Engineer: The target is the co-chaperonin GroES from Katanobacteria, possibly just one domain: MASASKIKPLFDYLLVEPMQKDTTLPSGIVIPDTAKEKPLEGRVISVGSGKRDDSGNRIPMEIKAGDVVMFKKWGGTDIKLDGKDMLLIKEEDILAIVEG

The starting antibody Fv is: VH: QVQLTESGPGLVAPSQSLSITCTVSGFTYTNYDDHWVRQPPGKGLEWLVVIEYDGSTYYNSALKSRLSISKDNSKSQVFLKMNSLQTDDTAMYYCARDLYKMYWGQGTTLTVSS VL: DIELTQSPATLSVTPGDSVSLSCRASQSIDDKLHWYQQKSHESPRLLIKYASTLESGIPSRFSGSGSGTDFTLSINSVETEDFGMYFCQQRYSDPDTFGGGTKLEIK

A model of the two together, with the target as the first chain:
Amino acid sequence: MASASKIKPLFDYLLVEPMQKDTTLPSGIVIPDTAKEKPLEGRVISVGSGKRDDSGNRIPMEIKAGDVVMFKKWGGTDIKLDGKDMLLIKEEDILAIVEG
Amino acid sequence: QVQLTESGPGLVAPSQSLSITCTVSGFTYTNYDDHWVRQPPGKGLEWLVVIEYDGSTYYNSALKSRLSISKDNSKSQVFLKMNSLQTDDTAMYYCARDLYKMYWGQGTTLTVSS
Amino acid sequence: DIELTQSPATLSVTPGDSVSLSCRASQSIDDKLHWYQQKSHESPRLLIKYASTLESGIPSRFSGSGSGTDFTLSINSVETEDFGMYFCQQRYSDPDTFGGGTKLEIK
């Protein structure tokens, strides 16, 4: 079976391992008053090389392997690797990096 | 494979109570929300209630006085109770689990008839 | 509660036609509008999330657009498997509400 370490996302995708618990937003970030959807958290396992701009230049990824990120519900596509559910998420669907 | 299975009484007399169980298998995460949604025959979907991962509950305001939701995590079960049933509560009842995507059950039919 | 109004109620088309289905919200819901397909005797199937993002496994002939109060689901070149009911759902505020649906049927 392919392991998570053997998968490299394409373009601006991230491979994310979902975390088991919802946590409060760091640094006092306020969830919008009309939002009922609480962000999820996950650990970035690997990142794509970035998508290309209109001139063909690679746009570097801001998020790196090892980062903990917050993302909105339904923000990614689930895949199964080694019996675990993992997520492929576009960088644009990441709300924040959790700095520790 | 994640599977949600609703189980209920099928046929109930008016003024009685409904109790439906959703049993979930193949799911290993704990930070999910569980929903109940119903669909009367030939009509649209009506959201009923959610129980969030932290135990918070939110109800459809028109039905709140008749609904309750609870869960038993040790059995991977979610329960819907509805009191004072009337014939217009006849519908297909679905459970759904929401995390990074929505998982739907196959539904169970409730008929309220004397 | 946020009311969603879908139109038309029924859309009769021949396979190969391109169609658009409308959903209007009673107030702005930003992009928190999702589209479902439901075939007879099946549970709902998510097609489009957040107004315009295609769910995994959904054919590219489906697309969504709009924000605020006016939303459109488009099907380019309808196939026979596409006939059924289509519902919009808002998840902007509780309670989640669904539109009344549009029936897509063969002409």

How does it sit?

Analyst: Every structure and binding verdict here comes from computation, not experiment. Numbering is sequential along each chain; antibody residues carry HC (heavy chain) or LC (light chain), and unlabelled residues are the target's. HC M102 and LC H34, L46, K49, Y50 and R91 surround W74. Antibody carboxylates pair with K36, K38 and K73, while HC Y100 lies across P18, D78, D85 and L87.

Engineer: What about HC Y29D, HC D98L and LC D31K? HC Y29 rests against P18 and Q20, HC D98 bonds to K73 and W74, and LC D31 grazes K72.

Analyst: Predicted binding is greatly reduced, with no reliable placement. Losing both ring packing and a salt bridge may explain it.

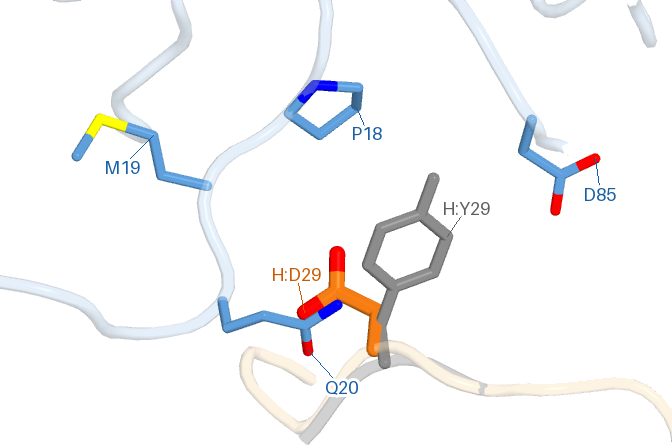
HC Y29D overlaid on the earlier pose near P18 and Q20, with the old side chain gray, the new orange and target residues blue. Here and below, any dashes link polar atoms that lie close in one sampled model; a bond that most other predictions lack is treated as absent in the text.

Engineer: And HC L99F, where the CDR-H3 leucine contacts L40?

Analyst: It is predicted to be advantageous and becomes the best design so far. Phenylalanine reaches P18 as well as L40, probably covering this hydrophobic patch more fully.

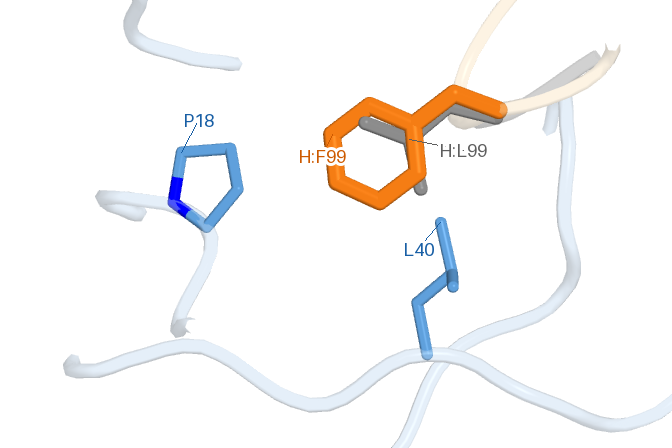
HC L99F beside P18 and L40.

Engineer: Now HC Y53G, F99V and Y100F? HC Y53 touches K21 and K38, HC F99 covers that patch, and HC Y100 hydrogen-bonds to D85.

Analyst: This mutant is inferior by the score. Glycine and valine make only glancing contacts, and phenylalanine keeps the packing but cannot bond to D85. Any of these could contribute.

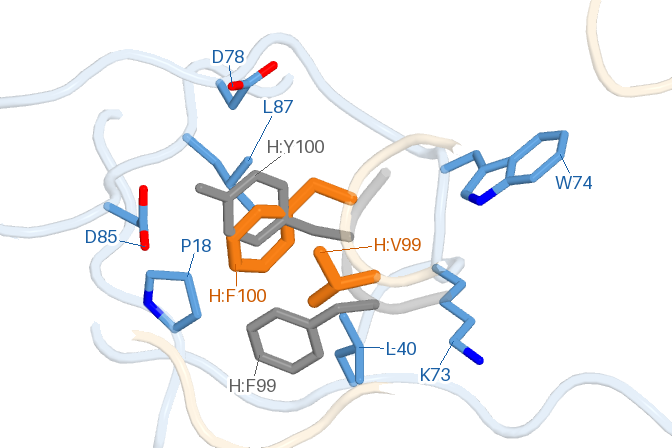
HC Y100F and F99V near P18, L40 and D85.

Engineer: What of HC T30S with LC Y50M and Y92H? HC T30 bonds to Q20, LC Y92 brushes K36, and LC Y50 touches K72 and W74 while bonding to E37 and the K73 backbone.

Analyst: The set is predicted to be severely damaging, and the pose becomes uncertain. Removing the ring beside W74 is one possible cause.

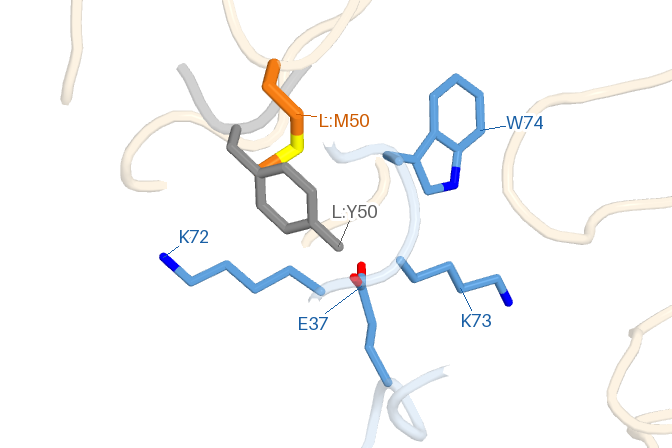
LC Y50M near E37, K72 and W74.

Engineer: Take LC R91Q, Y92R and D96N. In CDR-L3, LC R91 pairs with E37 and leans on W74, LC Y92 skims K36, and LC D96 pairs with K36.

Analyst: Predicted binding falls sharply, leaving no dependable pose. Neutral amides cannot form those salt bridges, and the added arginine may repel K36.

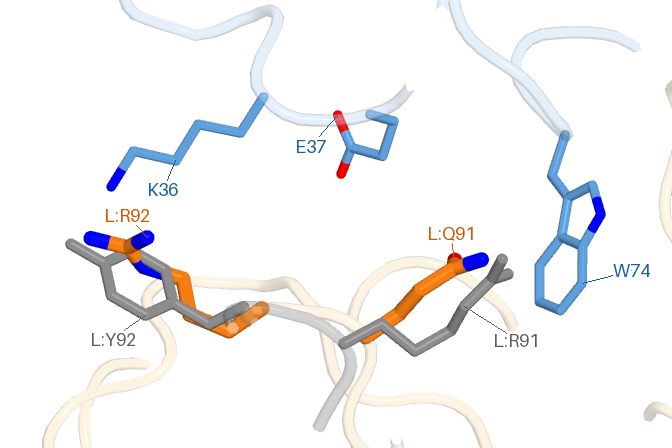
LC R91Q and Y92R near K36, E37 and W74.

Engineer: And LC R91G alone, replacing that partner of E37 and W74?

Analyst: It is far inferior by the score, with no convincing placement. The arginine probably contributes both charge and packing, though glycine might also loosen the loop.

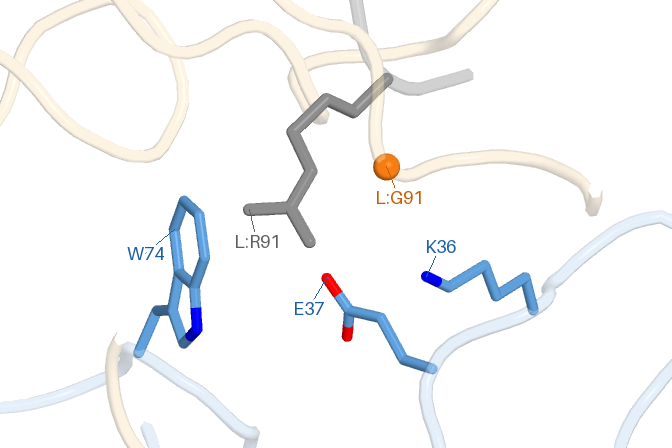
LC R91G near K36, E37 and W74.

Engineer: How about HC D98E with LC S56T and S93D? HC D98 bonds to K73 and W74; LC S56 lightly touches T77 and D78, and LC S93 grazes K36.

Analyst: Predicted binding is reduced. The threonine bonds to D78 and the new aspartate still only brushes K36. Glutamate touches K73 and W74 but loses the bonds, suggesting it is too long here.

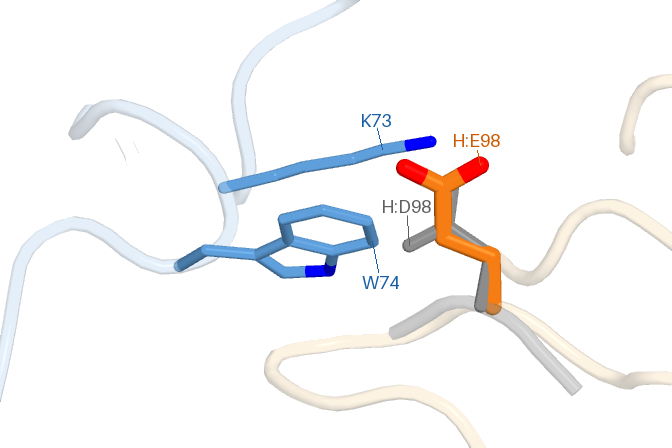
HC D98E beside K73 and W74.

Engineer: Consider HC Y53W, HC K101L and LC H34Y. The old residues respectively contact K21 and K38, pair with D78, and touch W74.

Analyst: Together they are predicted to be highly damaging, and no trustworthy pose emerges. Larger rings may crowd the interface, and leucine cannot balance D78's charge.

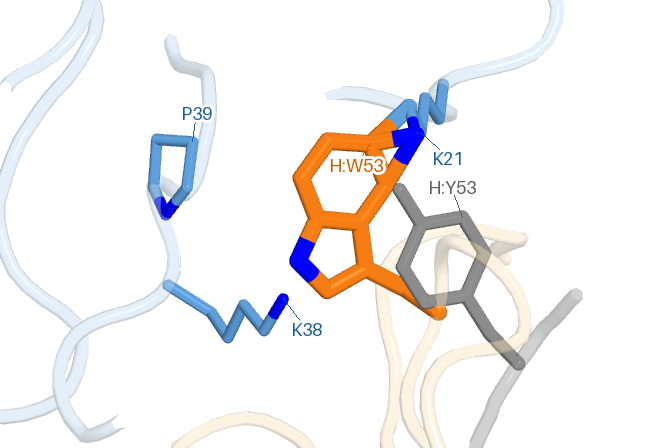
HC Y53W near K21, K38 and P39.

Engineer: What about HC E52K with LC Y50F and D94E? HC E52 pairs with K38, LC D94 with K36, and LC Y50 bonds to E37 and K73 beside W74.

Analyst: Predicted binding is improved, making this the best design so far. The lysine bonds to the K36 backbone despite their like charges, and glutamate keeps the K36 salt bridge while adding packing. Phenylalanine stays against K72 and W74, so the hydroxyl seems dispensable here. No mutation can be credited alone.

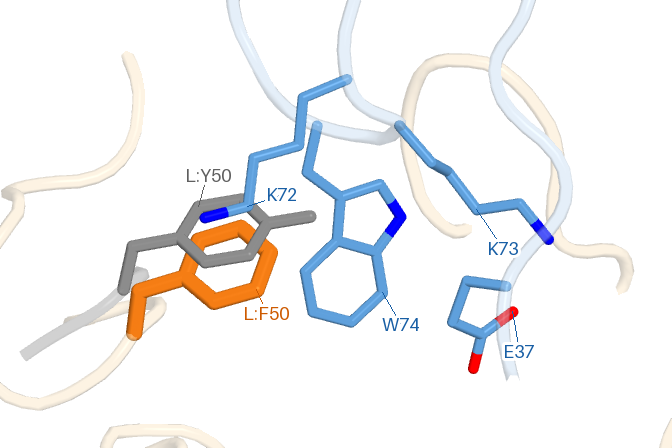
LC Y50F near E37, K72 and W74.

Engineer: Then HC Y100F with LC F50H and S93D? HC Y100 bonds to D85, LC F50 lies against K72 and W74, and LC S93 skims K36.

Analyst: By the score, this mutant is much inferior. The D85 bond disappears, histidine touches W74 but not K72, and aspartate gains no salt bridge. Either ring change could be costly.

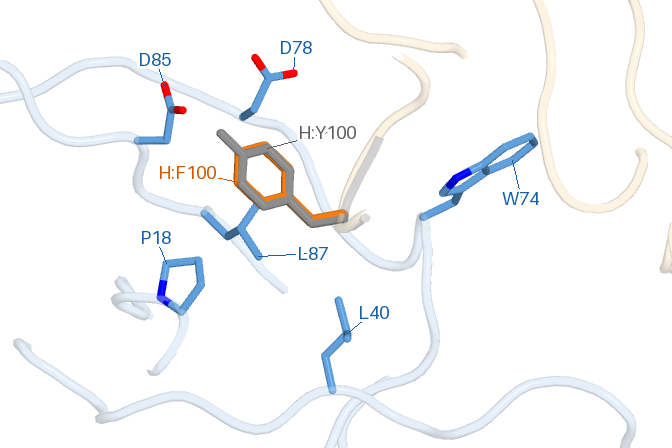
HC Y100F near P18, D78, D85 and L87.

Engineer: And HC Y29R, where the CDR-H1 tyrosine now covers P18, M19 and Q20?

Analyst: That is predicted to be very damaging. Arginine bonds to the P18 backbone and touches Q20, but loses packing against P18 and M19. This surface apparently prefers a ring to a flexible, charged chain.

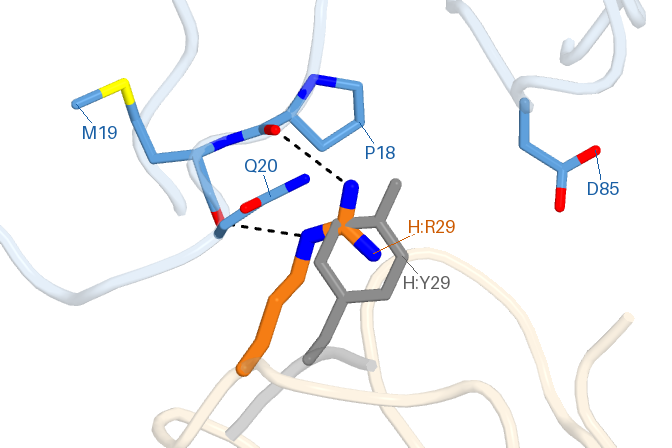
HC Y29R near P18, M19 and Q20.

Engineer: What about HC F99L with LC F50Y and R91G? HC F99 contacts P18 and L40, LC F50 contacts K72 and W74, and LC R91 engages E37 and W74.

Analyst: Predicted binding is heavily reduced, and the placement is unreliable. Two mutations restore starting residues; LC R91G, already damaging alone, is the likeliest cause.

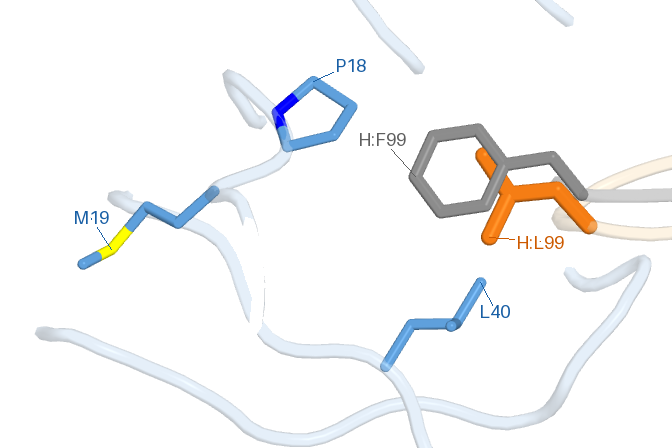
HC F99L near P18, M19 and L40.

Engineer: How do LC E55A, Y92L and E94Y fare? LC E55 has no steady contact, LC Y92 brushes K36, and LC E94 pairs with it.

Analyst: The mutant is superior by the score and becomes the best design so far. Tyrosine lies against K36 without a salt bridge, leucine only grazes it, and alanine makes no steady contact. These contacts do not clearly explain the gain.

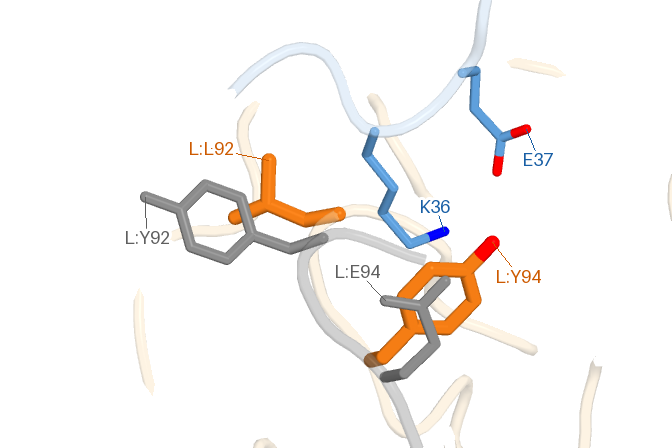
LC E94Y and Y92L near K36 and E37.

Engineer: And HC T28I, HC Y100L and LC Y94H? HC T28 bonds to Q20, HC Y100 spans P18, D78, D85 and L87, and LC Y94 touches K36.

Analyst: The combination is predicted to be damaging. Isoleucine loses the Q20 bond, and histidine shifts to A35. Leucine reaches F71 but gives up P18, L87 and the D85 bond, a plausible part of the cost.

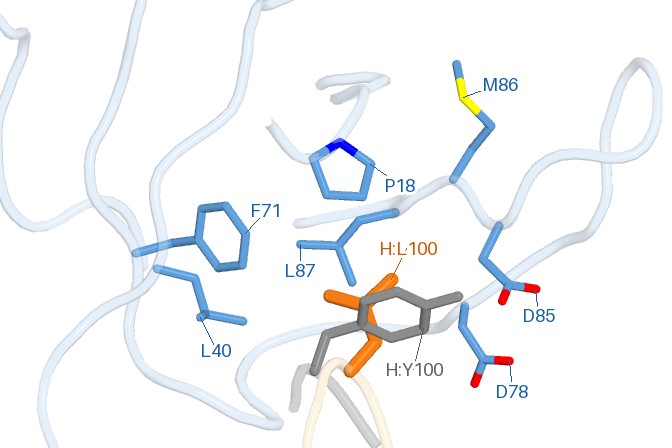
HC Y100L near P18, F71, D85 and L87.

Engineer: What of HC Y53S, HC K101W and LC K49L? HC Y53 touches K38, HC K101 pairs with D78, and framework LC K49 bonds to the W74 and G76 backbones.

Analyst: Predicted binding drops steeply, without a credible pose. Neither hydrophobic replacement can reproduce the lysines' polar bonds, which may be why.

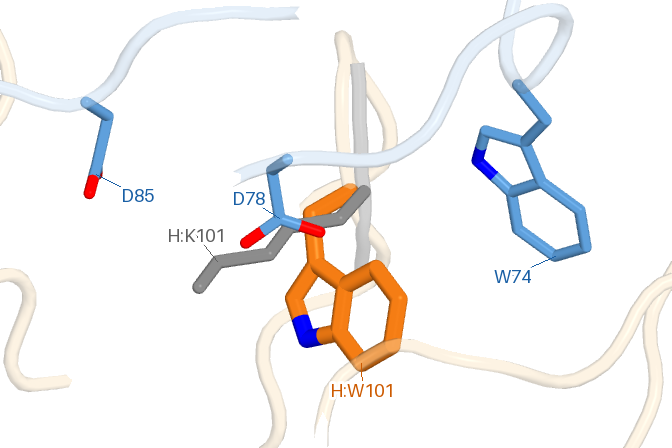
HC K101W overlaid on the earlier pose near W74, D78 and D85.

Engineer: Which design leads overall?

Analyst: The one carrying HC E52K and L99F with LC Y50F, E55A, Y92L and D94Y. Its modelled interface is confident, and its predicted binding is greatly improved over the start: VH: QVQLTESGPGLVAPSQSLSITCTVSGFTYTNYDDHWVRQPPGKGLEWLVVIKYDGSTYYNSALKSRLSISKDNSKSQVFLKMNSLQTDDTAMYYCARDFYKMYWGQGTTLTVSS VL: DIELTQSPATLSVTPGDSVSLSCRASQSIDDKLHWYQQKSHESPRLLIKFASTLASGIPSRFSGSGSGTDFTLSINSVETEDFGMYFCQQRLSYPDTFGGGTKLEIK

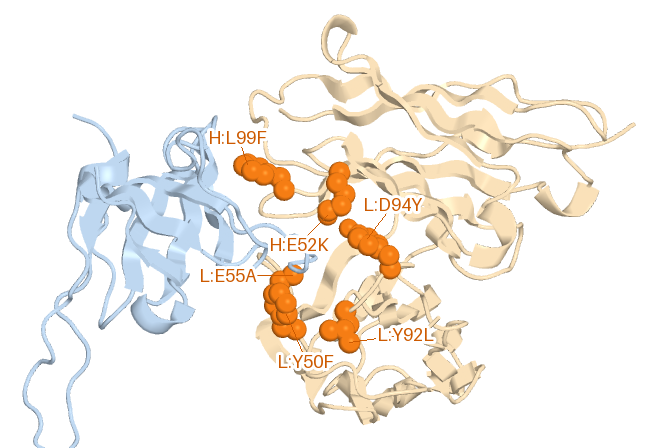
The final complex, with the target pale blue, the antibody pale orange and changed side chains as orange spheres.

Engineer: What does this target want?

Analyst: The predictions favor aromatic rings at HC 29 and HC 99, covering P18, M19 and L40, and arginine at LC 91 against E37 and W74. Single mutations support those choices. Combined mutations more tentatively favor tyrosine at HC 100 for D85, aspartate at HC 98 for K73 and W74, and phenylalanine or tyrosine at LC 50. They also favor keeping lysine at HC 101 and LC 49, and aspartate at LC 96. The salt bridges from HC 52 and LC 94 appear replaceable. Avoid putting charge at HC 29, shrinking HC 99, or stripping the polar partners around W74, E37 and D78.